# Substitutions in a helical minibinder against a Streptosporangiales helix-turn-helix protein

This site posed a problem of mixed chemistry: a binder had to cover aromatic and aliphatic side chains on the target's helices while accommodating the acidic and basic groups around them. The target was a helix-turn-helix protein from Streptosporangiales.

Target sequence: MRDTSETPTPREQERERVIAERIQRALTGKSDKELQAALGWSSSQIGRAKRGEMTNPTAKTMGALQTLFPDIPLGYWAGEAAPSDETPSAEMLVLTRSIGDLDEEARQQIVDFANMVRRVHGLPPVNK

Starting 64-residue minibinder: PTDREEALALAVRLIAFLERRIAETRREVARMARRGGDPSKARRRLVRLRDFLIDVQAYRELNR

A model of the two together, with the target as the first chain:
């Protein structure tokens, strides 16, 4: 049932983390029922994916994701460079949108952090 | 100090802030549940705070 016995190298760990984050973000806005119907996955698989724990999708799993998101290249699910090469800033923007119900202090601190990360990557700040 | 060093310092402070706000929000949820109130908004804030904490912690780990 379980998987590999080998410990991934630091580079493999980073790739696995990127894969898990991409899958997690893609599924976050959809209900478990919708995902079960679309992907044919168990509730356990969907839960793991939404928690960022799906690090090594099989070809069948990637095919299901490609069917659900046909405009996204298959390599995206394998951790390859994607059309959104601005990944750190795009991910921070998605994170910022998910904070809409937070108090103003929390929102301001999150935005300040997002803008500092964008500055590190040579990107302009998002709204003030 | 470099922009990267500043970002790491800000990440550390933000993690501490988020942990405090999560603890406060957990107490708010528990108090509302005990009084028969509706904690759903506080629970949603709690989920969002936790998600952001995970992302900031991941950033810090990647950048030492």
């Amino acid at each position: 049932m379980r998987d590999t016995s080998e410990t991934p190298t630091p580079r493999e760990q980073e790739r696995e983390r990127v894969i898990a984050e991409r899958i997690q973000r893609a599924l976050t806005g959809k209900s478990d029922k919708e995902l079960q119907a679309a992907l044919g996955w168990s509730s356990s698989q969907i839960g793991r994916a939404k928690r960022g724990e799906m690090t090594n999708p099989t070809a069948k799993t990637m095919g299901a994701l490609q069917t659900l998101f046909p405009d996204i290249p298959l390599g995206y699910w394998a951790g390859e460079a994607a059309p959104s090469d601005e990944t750190p800033s795009a991910e921070m923007l998605v994170l910022t949108r998910s904070i809409g119900d937070l108090d103003e202090e929390a929102r301001q601190q999150i935005v300040d952090f997002a803008n500092m990360v964008r500055r590190v990557h040579g990107l302009p700040p998002v709204n003030k | 100090p470099t922009d990267r060093e500043e970002a790491l310092a800000l990440a550390v402070r933000l993690i501490a802030f988020l942990e405090r706000r999560i603890a406060e929000t957990r107490r708010e949820v528990a108090r509302m549940a005990r009084r028969g109130g509706d904690p759903s908004k506080a629970r949603r804030r709690l989920v969002r705070l936790r998600d952001f904490l995970i992302d900031v912690q991941a950033y810090r780990e990647l950048n030492r």

All structures and outcomes here were computed rather than measured, with binding predicted from how a model scored the interface.

In the starting design, the binder's first helix ran along the target from Asp103 to Val120. Its second helix met target residues including Leu95, Leu102 and Ile110, and both helices touched target Phe113. Each mutant was built from, and compared with, the best design so far, called the incumbent.

## D3E+L10A

Predicted binding was essentially unchanged by D3E+L10A, so the starting design stayed. In a shifted pose, binder Glu3 kept the salt bridge to target Arg119 but lost Val120. Binder Ala10 reached target Met116 but no longer Phe113, and binder Glu6 left Met116. Those lost contacts may have been dispensable, or the substitutions may have offset each other.

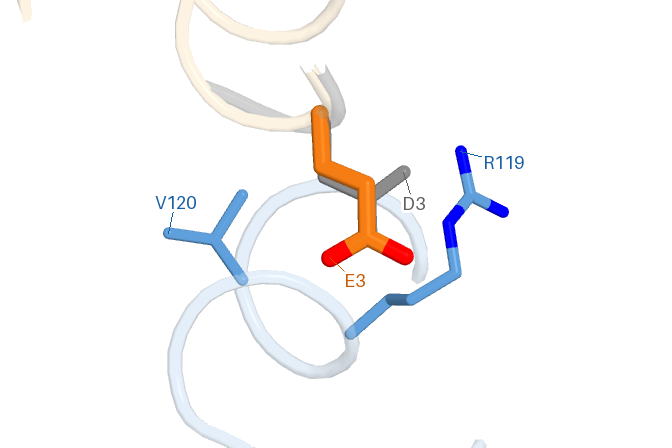
D3E near target Arg119 and Val120, with the old binder laid onto the new pose, the old side chain gray, the new one orange and target residues blue. Here and below, any dashes link polar atoms that lie close in one sampled model; the text counts only contacts that most of the models share.

## F17H

F17H was far inferior by the score. Binder Phe17 had rested against target Glu105, Ala106 and Gln109, whereas the mutant could not be placed reliably. Histidine's smaller, more polar ring probably made a poorer cover for the alanine methyl and the neighbouring methylenes.

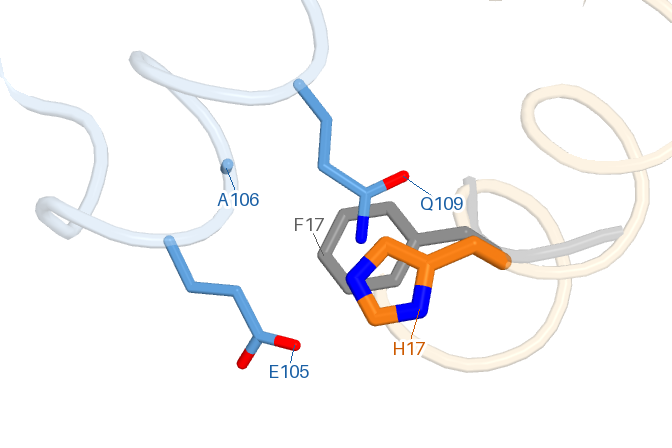
F17H laid onto the earlier pose, beside target Glu105, Ala106 and Gln109.

## A11M

A11M was expected to hurt badly. Binder Ala11 had sat against target Phe113, and with methionine no dependable pose emerged. A gap that suited a single methyl group may have had no room for a long side chain.

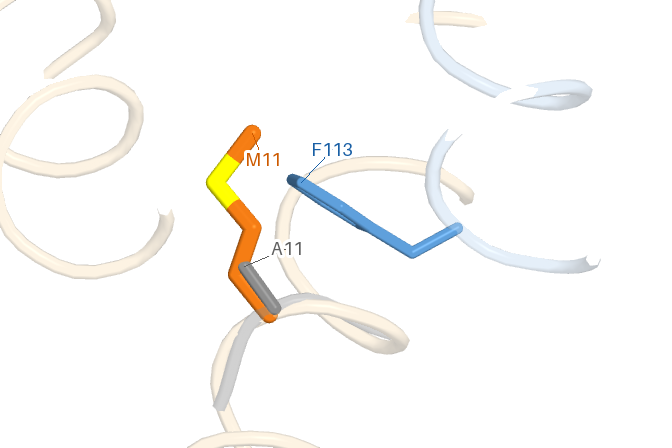
A11M superimposed on the earlier pose, next to target Phe113.

## R21Y

With R21Y, predicted binding was sharply reduced. Binder Arg21, on the first helix, had formed salt bridges with target Asp103 and Glu105. The mutant's placement was uncertain, but removing the positive charge facing that acidic pair was a plausible cause.

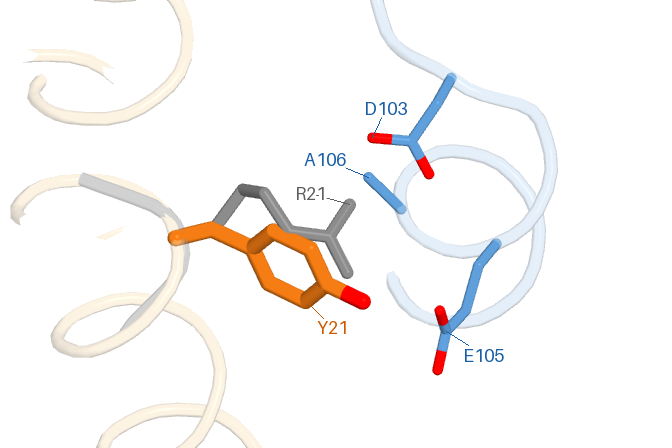
R21Y laid onto the earlier pose, with target Asp103, Glu105 and Ala106.

## D3M+L14Y

The double mutant D3M+L14Y was much inferior by the score. Binder Asp3 had paired with target Arg119, and binder Leu14 had lain against target Gln109 and Phe113. No trustworthy complex was predicted. The lost charge, crowding by tyrosine, or both could have been responsible.

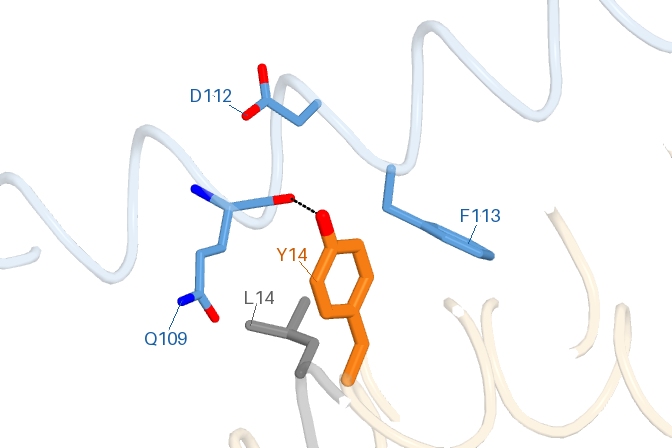
L14Y among target Gln109, Asp112 and Phe113.

## F17A

F17A greatly reduced predicted binding. It removed the binder ring that had covered target Glu105, Ala106 and Gln109, and left the binding geometry unresolved. A methyl group was presumably too small to span that surface.

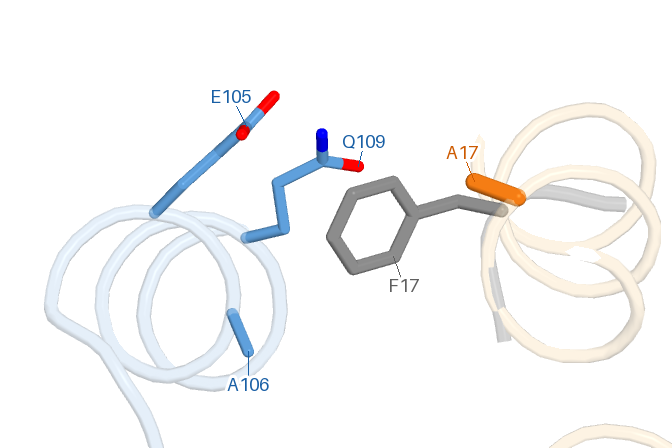
F17A overlaid on the earlier pose, facing target Glu105, Ala106 and Gln109.

## F52T

F52T was superior by the score and became the incumbent. On the binder's second helix, Phe52 had contacted target Leu95 and Ile110, while Thr52 kept only Ile110 and the pose shifted. The contacts alone did not explain the gain, though a smaller side chain may have let the helix settle more comfortably.

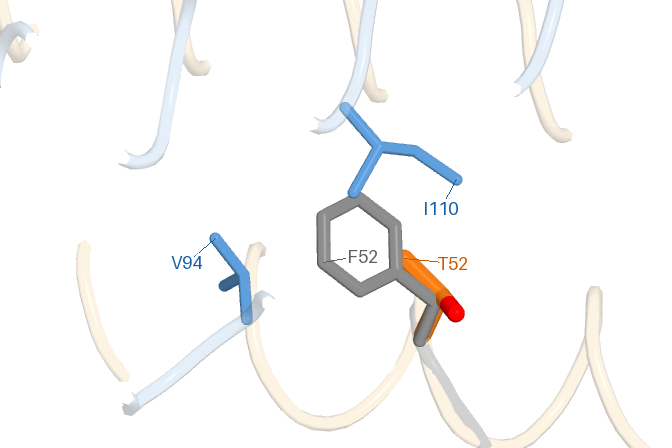
F52T near target Val94 and Ile110, with the old binder laid onto the new pose.

## F17Y

Added to the F52T incumbent, F17Y was expected to hurt severely. Binder Phe17 had lain across target Glu105, Ala106 and Gln109, and one extra hydroxyl left no convincing pose. Together with the histidine and alanine mutants, this suggested a need for a full-sized, nonpolar ring.

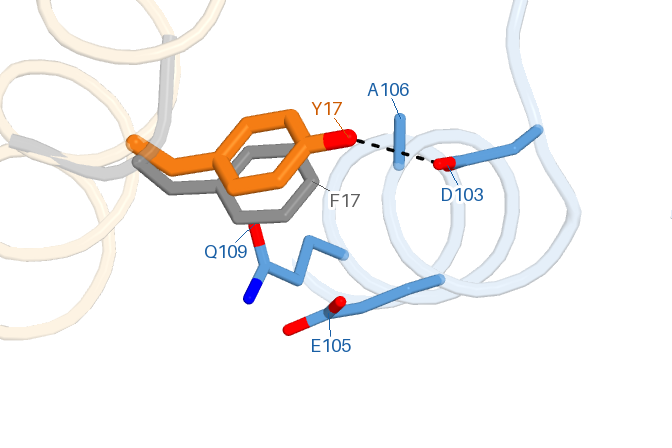
F17Y beside target Asp103, Glu105, Ala106 and Gln109.

## D51F

D51F improved predicted binding and was carried forward with F52T. Binder Asp51, on the second helix, had lacked a consistent partner, but Phe51 lay against target Ile72 and Tyr76. As the pose shifted, binder Arg26 formed a salt bridge with target Asp71, and binder Leu46 and Arg50 met target Asp71 and Pro70, respectively. The ring seemed to anchor the binder on an additional hydrophobic patch, bringing the adjoining loop within reach.

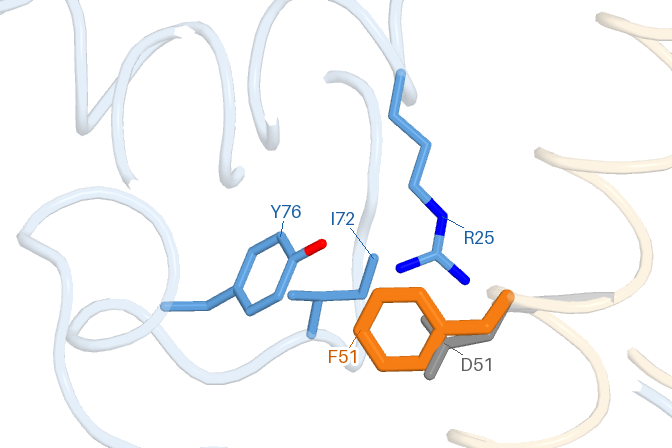
D51F near target Arg25, Ile72 and Tyr76, with the old binder laid onto the new pose.

## T52L

T52L was inferior by the score to the F52T+D51F incumbent. Binder Thr52 had rested on target Ile110, whereas leucine only grazed Ile99, Leu102 and Ile110. Since threonine outperformed both leucine and phenylalanine, compact shape may have mattered more here than hydrophobicity.

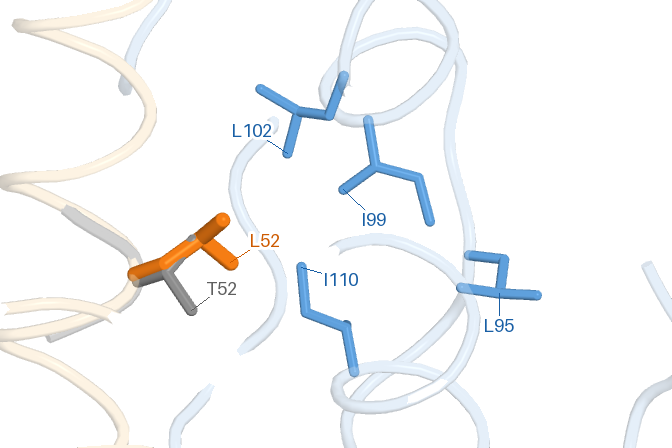
T52L among target Leu95, Ile99, Leu102 and Ile110.

## E61A

E61A made no appreciable difference to predicted binding, and the incumbent stood. Near the end of the binder's second helix, Glu61 and Ala61 each touched target Thr28, suggesting that the carboxylate contributed little.

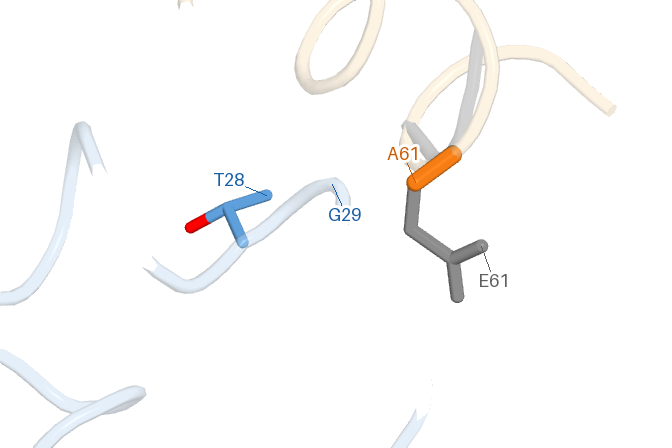
E61A beside target Thr28 and Gly29.

## D55W

Predicted binding was reduced with D55W. Binder Asp55, on the second helix, had formed a salt bridge with target Arg25. Tryptophan still lay against that arginine, but contact with a neutral ring apparently did not repay the loss of the charge pair.

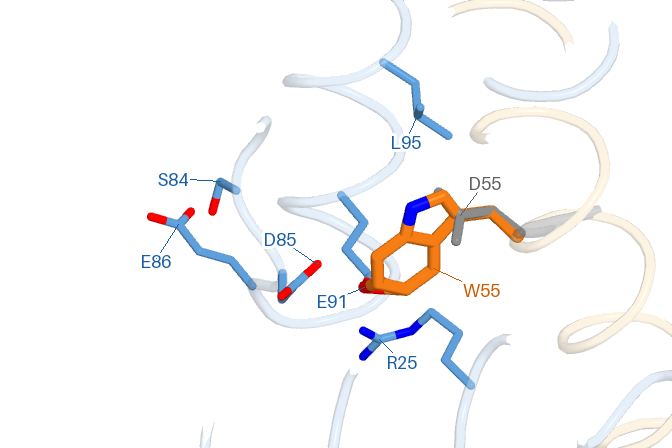
D55W with nearby target residues including Arg25, Glu91 and Leu95.

## F51E

By the score, F51E was far inferior. Binder Glu51 found no lasting partner where phenylalanine had covered target Ile72 and Tyr76. The pose moved, and binder Arg26, Leu46 and Arg50 lost their contacts with the target loop at Pro70 and Asp71. This reversal of the D51F gains supported the idea that the patch needed a hydrophobic partner.

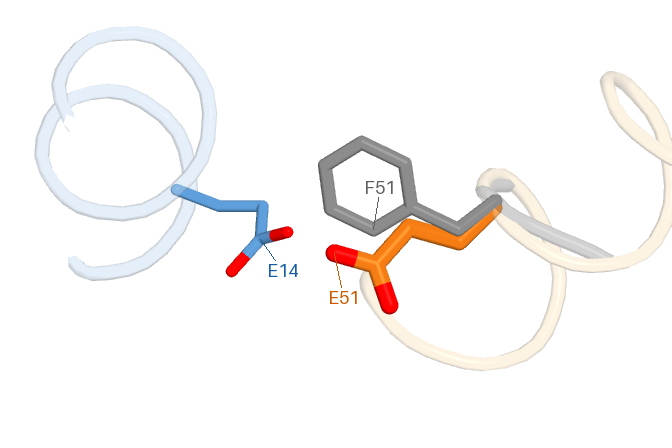
F51E with target Glu14, the old binder laid onto the new pose.

## D55L

D55L was expected to hurt greatly. Binder residue 55 traded its salt bridge with target Arg25 for contact with target Leu95. In the altered pose, binder Arg26, Arg50 and Gln57 parted from target Asp71, Pro70 and Gly29, respectively. As with tryptophan, the missing negative charge was a likely cause.

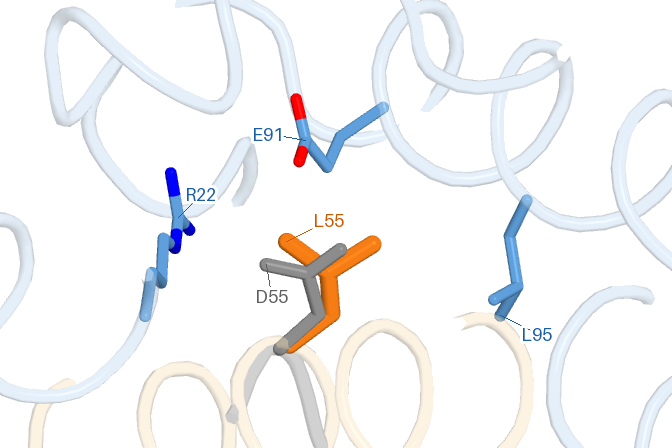
D55L near target Arg22, Glu91 and Leu95, with the old binder laid onto the new pose.

## E6I+F51Y

E6I+F51Y strongly reduced predicted binding. Binder Ile6 touched target Met116 as glutamate had, and binder Tyr51 kept target Ile72 and Tyr76 while adding Pro73. Binder Asp3 exchanged target Val120 for Met116, and binder Ala58 gained target Arg25, but binder Arg50 and Gln57 lost target Pro70 and Gly29. These mixed changes did not explain so large a drop, and neither substitution could be blamed alone.

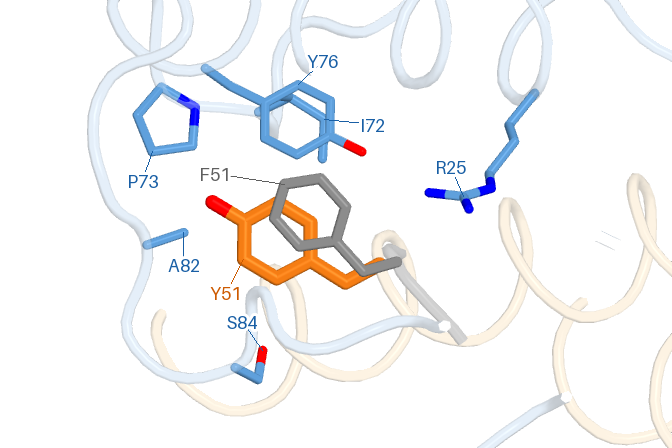
F51Y among target residues including Ile72, Pro73 and Tyr76.

## L62V

L62V was about level with the incumbent by the score and was not kept. Binder Leu62 had leaned on target Thr28, which the shorter valine only brushed. Close packing at this end of the second helix appeared to matter little.

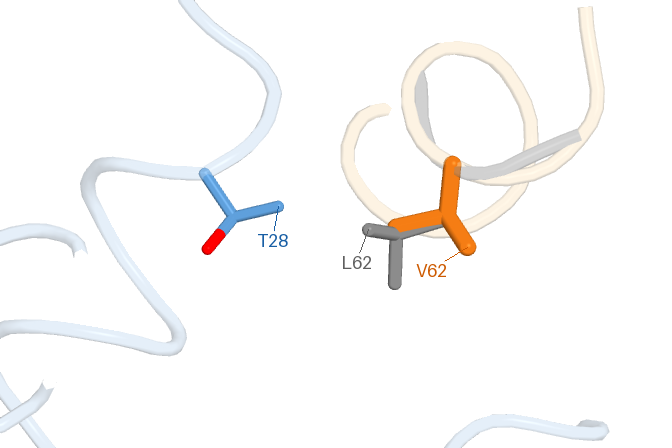
L62V next to target Thr28.

## R21M+L46F

Predicted binding was heavily reduced for R21M+L46F. Binder Arg21 had paired with target Asp103 and Glu105, and binder Leu46 had touched target Asp71, but the mutant had no reliable placement. The charge loss echoed R21Y, although the bulkier Phe46 could also have contributed.

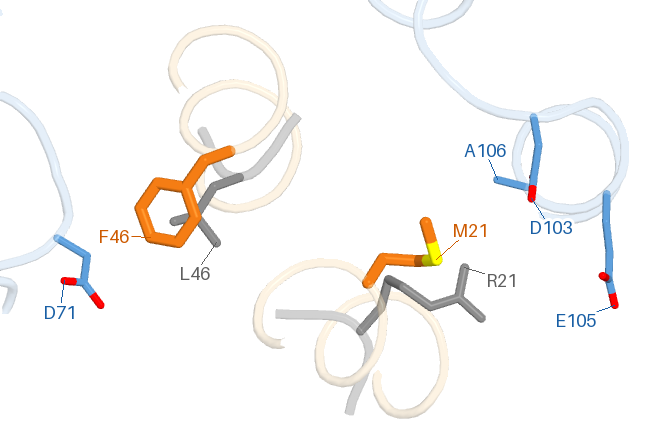
R21M+L46F with target Asp71, Asp103, Glu105 and Ala106.

## L10G+E61A

L10G+E61A was expected to help, and it replaced the incumbent. Binder Gly10 only skimmed target Phe113 and Met116, where leucine had packed, and binder Ala61 made just glancing contact with target Thr28 and Gly29. Binder Glu6 left target Met116 for a salt bridge with Arg119.

Because E61A alone had been neutral on the same incumbent, L10G probably drove the gain, possibly in concert with it. Removing the leucine may have let the first helix sit in a way that favored the new charge pair. Trimming to alanine had brought no gain, however, in the starting design alongside D3E.

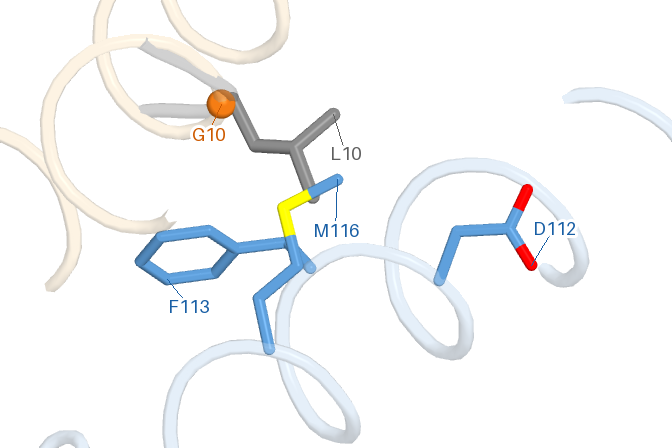
L10G near target Asp112, Phe113 and Met116.

## L10G+D51F+F52T+E61A and what the predictions favored

The best design overall carried L10G+D51F+F52T+E61A and was far superior to the start by the score, with a confidently predicted interface.

Final sequence: PTDREEALAGAVRLIAFLERRIAETRREVARMARRGGDPSKARRRLVRLRFTLIDVQAYRALNR

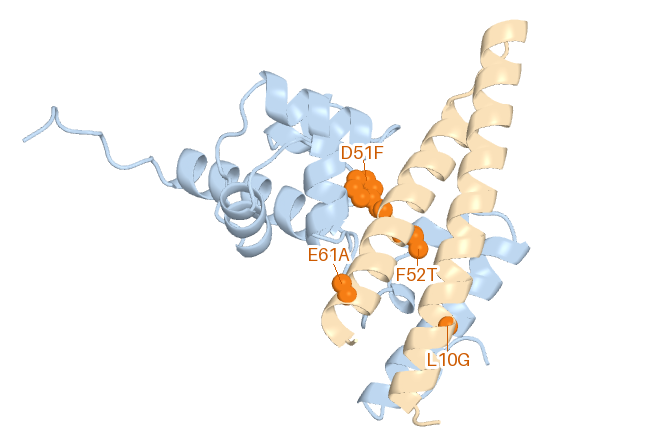
The whole final complex, with the target pale blue, the binder pale orange and side chains that differ from the start as orange spheres.

On the binder's first helix, the predictions favored a small Ala11 against target Phe113, a nonpolar Phe17 ring over target Ala106 and its neighbours, and a positive Arg21 facing target Asp103 and Glu105. Binder Leu14 lay on target Ile110 and Phe113, while the acidic binder residues Asp3 and Glu6 paired with target Arg119, although none of those three was varied alone. Binder position 10 needed no bulk.

On the second helix, they favored a hydrophobic Phe51 against target Ile72 and Tyr76, a compact Thr52 on target Ile110, and a negative Asp55 opposite target Arg25. Binder Arg26 and Arg50 added salt bridges to target Asp71, while binder positions 61 and 62 tolerated shorter side chains.

The binder changes to avoid, according to these predictions, were extra bulk at 11 or 52, a smaller or more polar residue at 17, an acid at 51, and loss of the charge at 21 or 55.